Researcher: How does a binder grip a mostly helical surface where small alanines and a few larger nonpolar side chains lie among acids and other polar groups? That is the problem at this site on Nocardia 2-oxo-4-hydroxy-4-carboxy-5-ureidoimidazoline decarboxylase.

The target sequence is: MSSRLEWLGSLSLEEAEAQLLTCNASRAWARKMVANRPYADESSLIAAAVTGVTELPWADIQEALDAHPRIGERTAAKHQSEQEAKWSADEQSGATDADAQVKADLAAANVAYEEHFGHVFLIRAAGRSAAEMLSELQIRLGNSVPDEQLVVRRELADITGLRVRKLLDCR

The starting minibinder, 75 residues long, is: SEEEKDEEEYEELVRKFKAQQMLLAVYARMLAEARKKGDEEKAEKAMKEVEKAIRKMRKLGDQIQKVKERMRARQ

Folding the sequences together gives this model.
Amino acid sequence: MSSRLEWLGSLSLEEAEAQLLTCNASRAWARKMVANRPYADESSLIAAAVTGVTELPWADIQEALDAHPRIGERTAAKHQSEQEAKWSADEQSGATDADAQVKADLAAANVAYEEHFGHVFLIRAAGRSAAEMLSELQIRLGNSVPDEQLVVRRELADITGLRVRKLLDCR
Amino acid sequence: SEEEKDEEEYEELVRKFKAQQMLLAVYARMLAEARKKGDEEKAEKAMKEVEKAIRKMRKLGDQIQKVKERMRARQ
């Protein structure tokens, strides 16, 4: 733990920013995280990461939501990866008509969500079924724009905290 | 009693909210199919129904929140 924090603290400004951008693509967030080095312990680092997201202006949250590389090849690989994950889940679950129907409804609901709010649907997927995600998406579609932005901010903060933990673990 | 009336209102509002969720799922599928086929007329009609369901869910959500606050205030 302390050696992993020492590693992060030892990186150049540019190297540290690049590492933090893998956790959250907001440049403002990553720069603030770098500027606040060194961190006393992992709990302090995670708290700073989460709080840093909750304090961002919406434009910087939107930047994180829009973070798809536009080199073309990476966009294609990302779509292919998501499709492969869907196929693998179907094979492992022994997909039923009900499961297939829920996944189709979730995909359609994502289209409606993105057309309604102008950004991707963001949710921490770990521990949630497709049916649970569909229900949550449908409930959130009923939110006002300001209320939905608060939810998205919270989800992004949670996701960012998890990714920072993974960054430390991958060292 | 007032508590029983609030509970009945809450259950009715949730039932109506769930009905709108079901309609939303139907129209979202129609929208996605229309977008895939490039059928802009069908997509526009489907999106109109999606937006209608969203508006009703928002109103029902506000009403549900008010009933919950009344029920909590009695405790």

Modeller: It has to cover the nonpolar patches while giving the polar groups partners. All the structures and outcomes here are computed predictions, untested by experiment.

Researcher: In the binder's first helix, Ala25 grazes target Gln138 and Ala32 rests on target Ala108, while Gln63 in the second helix has no steady contact. Does Ala25Gln/Ala32Leu/Gln63Lys improve binding, or is it a liability?

Modeller: It's predicted to be a severe liability. The variant has no reliable placement on the target, and with three swaps together I can't assign blame.

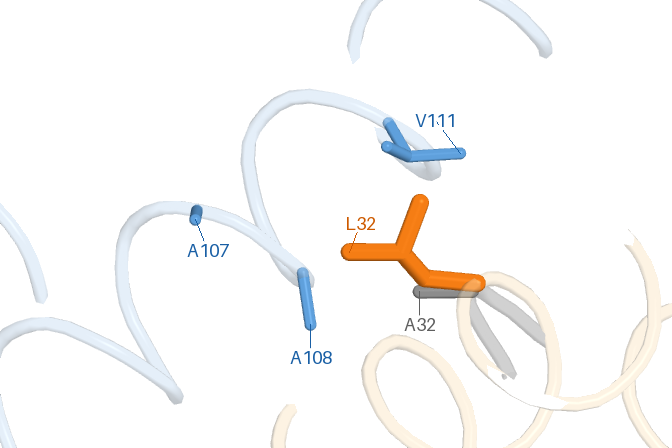
Ala32Leu is overlaid on the earlier pose near target Ala107, Ala108 and Val111, with the old side chain gray, the new one orange and target residues blue. Only one of the repeated predictions is pictured each time, with dashes for its possible hydrogen bonds; the description keeps to bonds found in a majority of the models.

Researcher: Binder Gln65, in the second helix, has no lasting target contact. Does Gln65Lys push affinity up or down?

Modeller: Up, by prediction, so this becomes the working design. Lys65 has no steady partner on the target either, so contacts don't explain the gain.

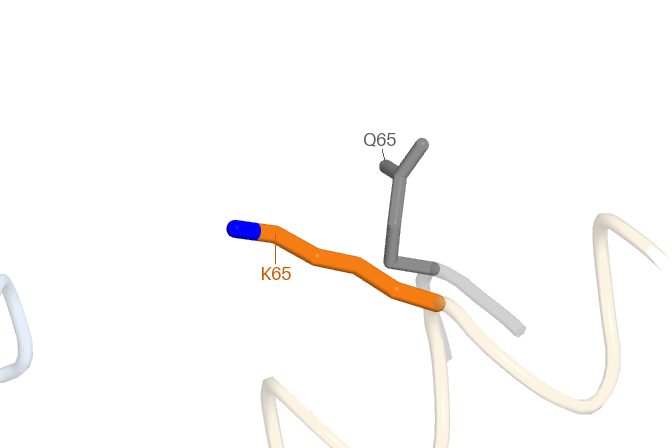
Gln65Lys is shown with no target residue close enough to draw.

Researcher: Gln21 in the binder's first helix brushes target Gln138 and Ile139. In the second, Glu51 hydrogen-bonds to target His116, and Ile54 lies against target His116 and Leu141. Is Gln21Met/Glu51Ser/Ile54Thr going to bind worse?

Modeller: Yes, far worse in the prediction, with no dependable binding arrangement. Serine may be too short for the hydrogen bond, and threonine offers less nonpolar surface, but neither effect is isolated.

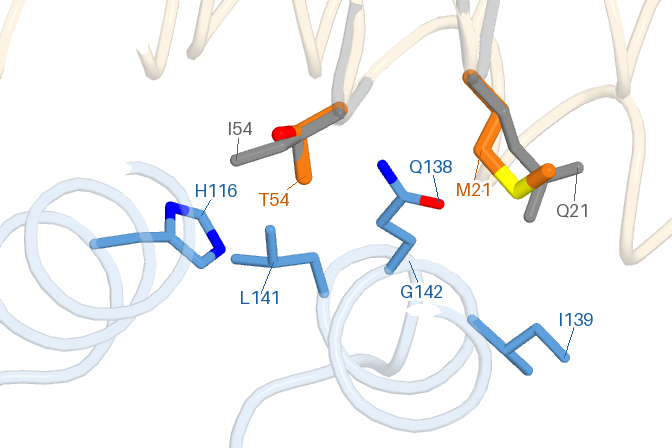
Ile54Thr and Gln21Met are overlaid on the earlier pose near target His116, Gln138, Ile139 and Leu141.

Researcher: The binder's first-helix Arg29 and Arg35 form salt bridges with target Asp105 and Glu115 respectively, and its second-helix Arg58 meets target Gly142 and Ser144. What is expected of Arg29Phe/Arg35Lys/Arg58Tyr?

Modeller: Binding is likely much impaired relative to the working design. No convincing complex emerges. Lysine keeps its position positive, but phenylalanine cannot form a salt bridge, which may contribute.

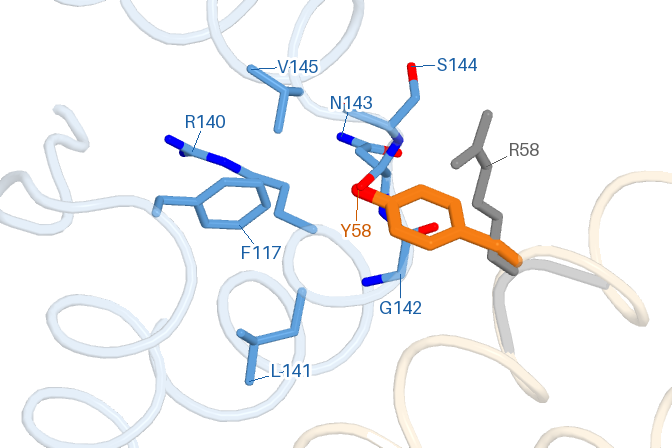
Arg58Tyr is overlaid on the earlier pose near target Gly142, Asn143 and Ser144.

Researcher: Binder Leu31, in the first helix, nestles against target Val111, Ala112 and Glu115. Does Leu31Asn help binding or hurt it?

Modeller: It's predicted to hurt badly, leaving the binder's placement uncertain. Asparagine is close to leucine in size but polar, so I infer that this patch needs nonpolar cover.

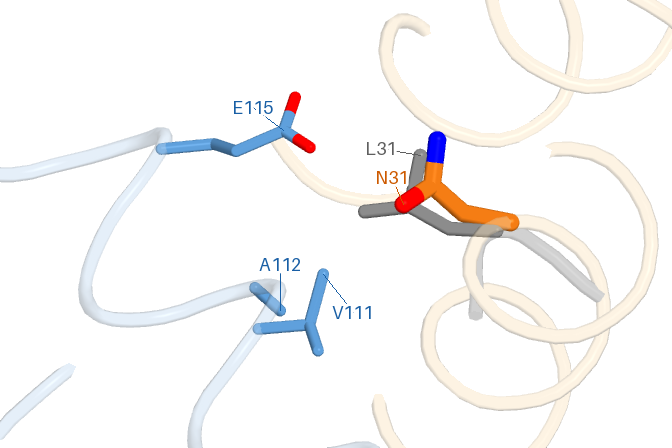
Leu31Asn is overlaid on the earlier pose beside target Val111, Ala112 and Glu115.

Researcher: Gln21Tyr/Leu31Phe/Glu51Val/Ile54Leu replaces that same leucine, the glutamine grazing target Gln138, and two partners of target His116. Which way does affinity move?

Modeller: Sharply down, as modelled, and no trustworthy pose remains. Valine cannot keep Glu51's hydrogen bond, and the new shapes at binder positions 31 and 54 may fit poorly despite being nonpolar.

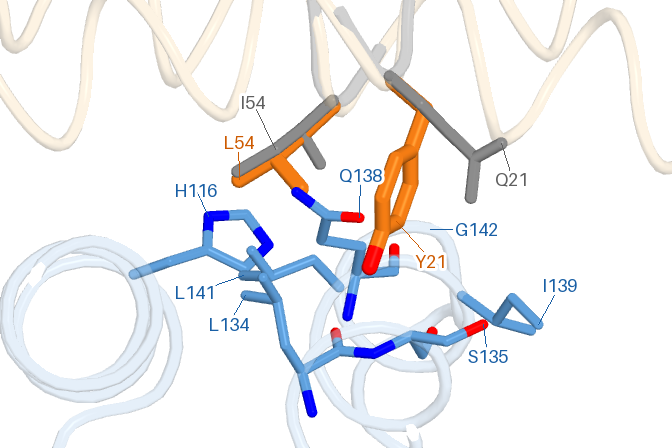
Gln21Tyr and Ile54Leu are overlaid on the earlier pose near target His116, Gln138, Ile139 and Leu141.

Researcher: Binder Met47, in the second helix, leans on target Glu115 and His116. Leu31His/Met47Asn/Glu51Ser changes it along with the leucine covering target Val111 and the glutamate bonded to target His116. Will this variant bind worse?

Modeller: Yes, it's expected to bind far worse, with no clear docking position. Two nonpolar contacts turn polar and a hydrogen-bonding side chain shortens, so several losses may add up.

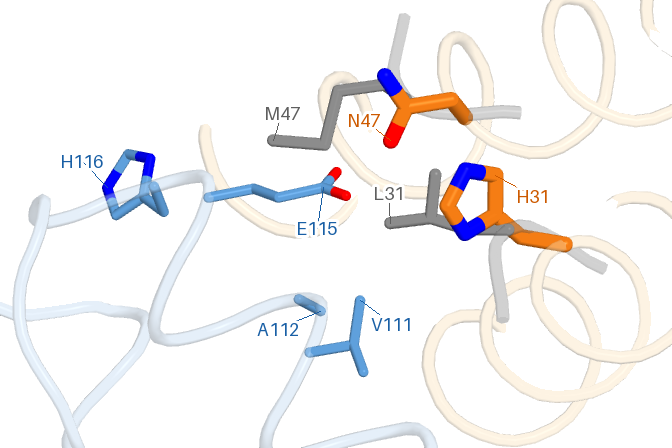
Leu31His and Met47Asn are shown with target Val111, Ala112, Glu115 and His116.

Researcher: Glu51Thr changes only the binder's hydrogen-bond partner for target His116. How should it compare with the working design?

Modeller: Binding is likely impaired. Thr51 makes no steady target contact, probably because it cannot reach the histidine. The decline is milder than in the combined variants changing this position, suggesting that their other swaps matter too.

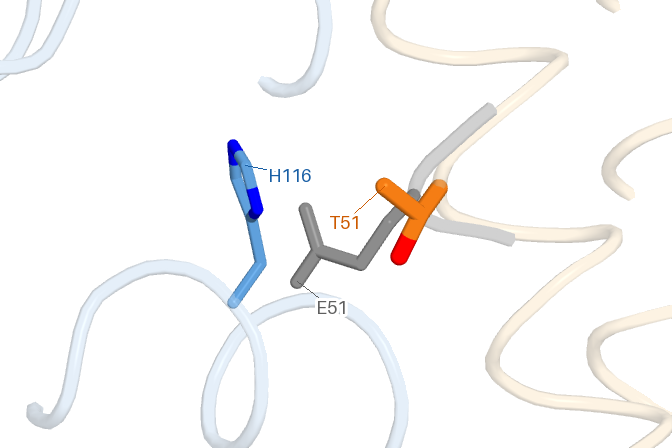
Glu51Thr is shown with target His116.

Researcher: Binder Arg29 pairs with target Asp105. Is Arg29Trp alone an improvement or a liability?

Modeller: A large predicted liability, with no reliable pose. Tryptophan is rigid and neutral, so losing the salt bridge is a plausible cause, though its bulk could also interfere.

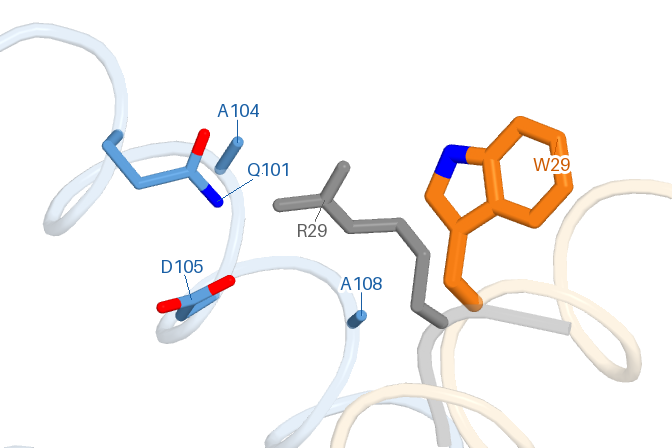
Arg29Trp is shown with target Gln101, Ala104, Asp105 and Ala108.

Researcher: Binder Ala28, in the first helix, sits against target Ala108, while binder Glu51 and Ile54 both meet target His116. Does Ala28Ser/Glu51Ile/Ile54Leu raise or lower affinity?

Modeller: It lowers computed affinity greatly, and the binding geometry becomes uncertain. Isoleucine's side chain cannot hydrogen-bond to the histidine, and serine may put a hydroxyl into a snug nonpolar contact. Their separate costs are unknown.

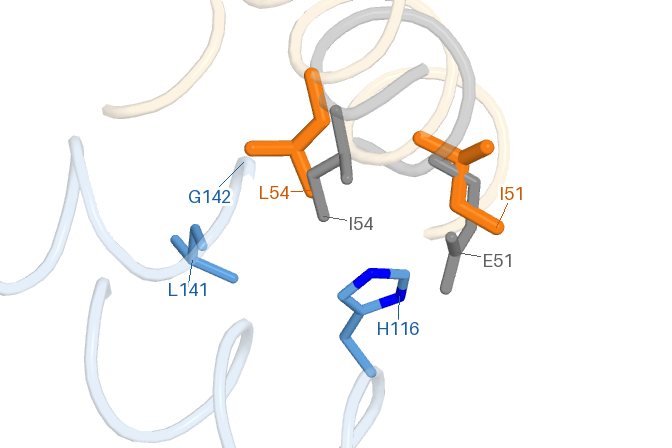
Ile54Leu and Glu51Ile are shown with target His116, Leu141 and Gly142.

Researcher: Ala25Gln/Ala32Leu/Ile54Tyr/Arg58Gln changes the alanines by target Gln138 and Ala108, the isoleucine on target His116 and Leu141, and the arginine by target Gly142 and Ser144. Is it going to bind worse?

Modeller: Yes, far worse by prediction, without a credible placement. Tyrosine might crowd the isoleucine's space, but the two alanine swaps also appear in an earlier setback, so the cause is ambiguous.

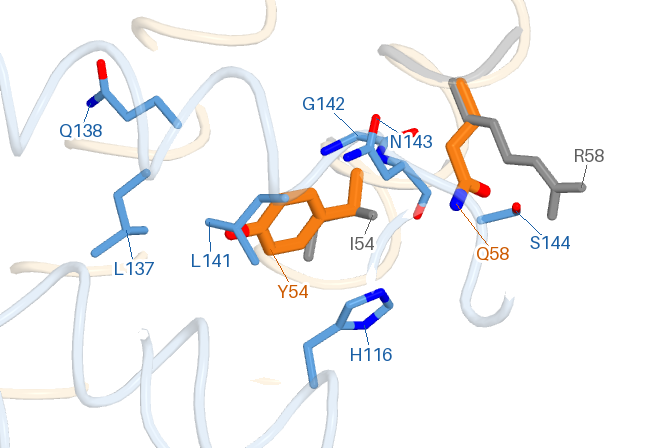
Arg58Gln and Ile54Tyr are overlaid on the earlier pose near target His116, Leu141, Gly142 and Ser144.

Researcher: Phe17Met/Ala25Gln/Ala32Tyr/Asp62Ala again changes the alanines by target Gln138 and Ala108. Binder Phe17 and Asp62, in the first and second helices respectively, lack steady target contacts. What is the expected outcome?

Modeller: Binding is likely improved, and all four swaps join the working design. Binder Gln25 lies against target Asp105, hydrogen-bonding to its backbone and to target Gln138. Binder Tyr32 spreads over target Ala107, Ala108 and Val111, although binder Leu24 loses contact with target Gln138.

The added bonds and broad ring plausibly help, but no swap earns credit alone. Both earlier variants with Ala25Gln also carry Ala32Leu, so the glutamine's value may depend on its company.

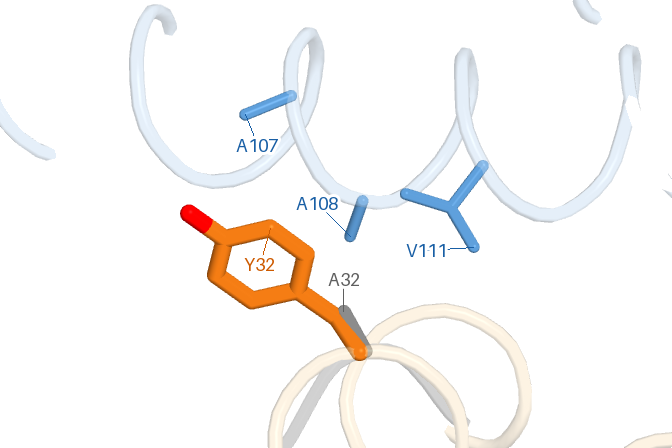
Ala32Tyr is shown with target Ala107, Ala108 and Val111.

Researcher: Arg35Tyr/Glu51His/Ile54Ser replaces the residues that pair with target Glu115, hydrogen-bond to target His116 and cover target Leu141. Does it improve binding or weaken it?

Modeller: It weakens predicted binding severely, leaving no well-defined complex. Losing a positive charge and shrinking a nonpolar contact could loosen both helices at once.

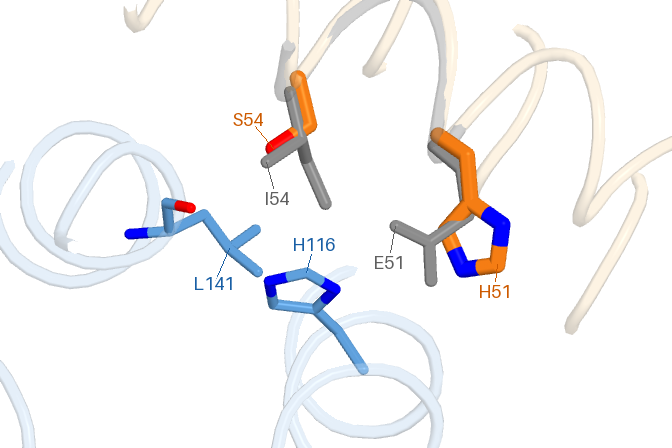
Ile54Ser and Glu51His are overlaid on the earlier pose beside target His116 and Leu141.

Researcher: Binder Val50, in the second helix, only skims target Ala112. Would you say Val50Lys sends affinity up or down?

Modeller: Far down, in the prediction. The binder adopts a different pose, in which Lys50 has no steady target contact. A long, charged side chain may be hard to accommodate so near the original interface.

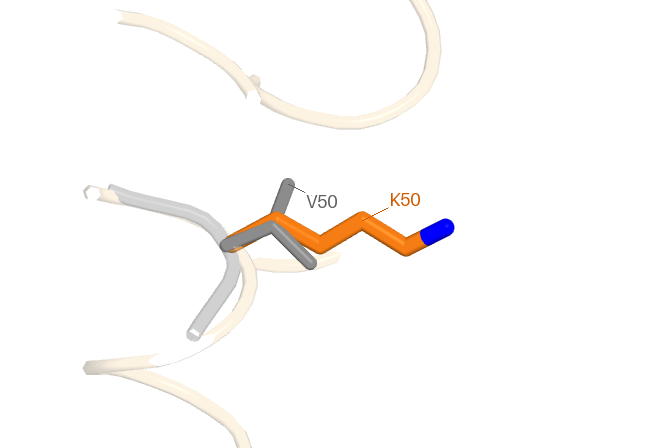
Val50Lys is shown with the old binder laid onto the new pose and no target residue close enough to draw.

Researcher: Val26 in the binder's first helix, and Ala53 and Lys68 in its second, make no persistent target contact. Will Val26Lys/Ala53Ile/Lys68Glu bind worse?

Modeller: No, it's predicted to bind better, and all three swaps are kept. None of the new residues steadily touches the target, so contacts offer no explanation. An effect on the binder's own packing or charge is possible.

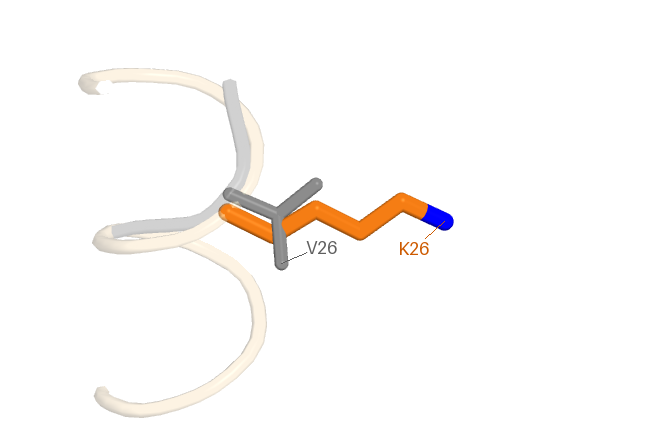
Val26Lys is shown with no target residue near enough to draw.

Researcher: Binder Leu24, in the first helix, rests on target Leu141. How is Leu24Tyr expected to compare with the working design?

Modeller: Binding is likely much impaired, so leucine stays. Yet Tyr24 hydrogen-bonds to the backbone of target Ala109 and Tyr113, and touches target Ala109, Ala112, Leu137, Gln138 and Leu141. Those added contacts don't explain the loss. Perhaps burying a larger ring and its hydroxyl costs more than they return.

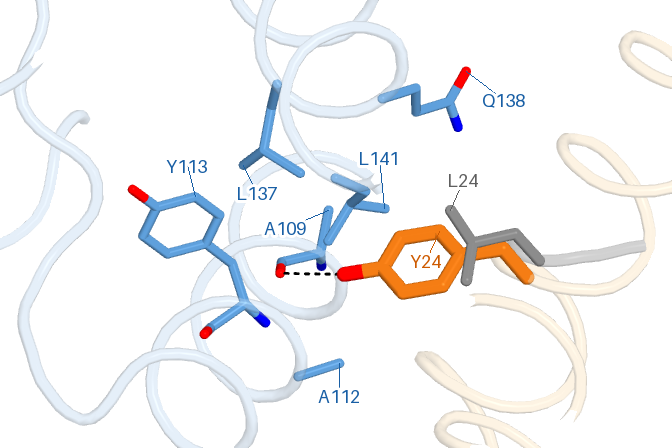
Leu24Tyr is shown with target Ala109, Ala112, Tyr113, Leu137, Gln138 and Leu141.

Researcher: Which design comes out best overall?

Modeller: The one combining Gln65Lys, Phe17Met/Ala25Gln/Ala32Tyr/Asp62Ala and Val26Lys/Ala53Ile/Lys68Glu. It is predicted to bind far better than the start, with a confidently modelled interface.

Its sequence is: SEEEKDEEEYEELVRKMKAQQMLLQKYARMLYEARKKGDEEKAEKAMKEVEKIIRKMRKLGAQIKKVEERMRARQ

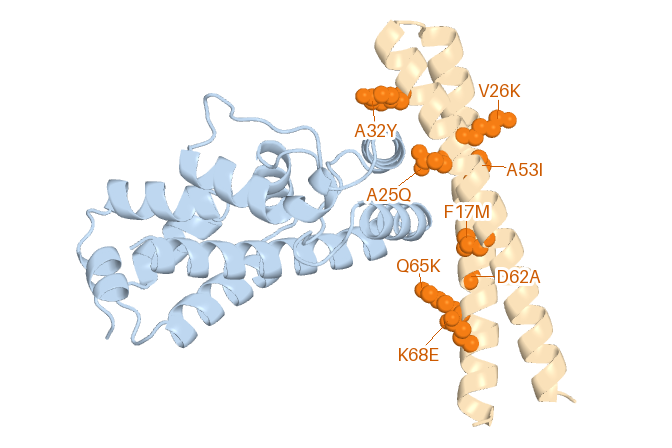
The whole final complex has the target in pale blue and the binder in pale orange, with side chains that differ from the start as orange spheres.

Researcher: What does this target want from a binder?

Modeller: The predictions favor a closely fitted nonpolar center. Binder Leu24 and Ile54 cover target Leu141, small Ala28 meets target Ala108, Leu31 covers target Val111 and Ala112, and Met47 lies along target Glu115 and His116. The best design extends this with aromatic Tyr32.

Around that center, they favor long polar side chains: positive Arg29 and Arg35 for target Asp105 and Glu115, Glu51 for target His116, and Gln25 between target Gln138 and the Asp105 backbone. Binder Arg58 also hydrogen-bonds to the backbone of target Asn143.

Single swaps give the clearest warnings: avoid polar asparagine at binder position 31, short threonine at 51, tryptophan at 29, lysine at 50 and tyrosine at 24. Support for the other interface positions rests on contacts and combined swaps. Changes away from the contact surface can also improve predicted binding, while extra contacts alone do not guarantee it.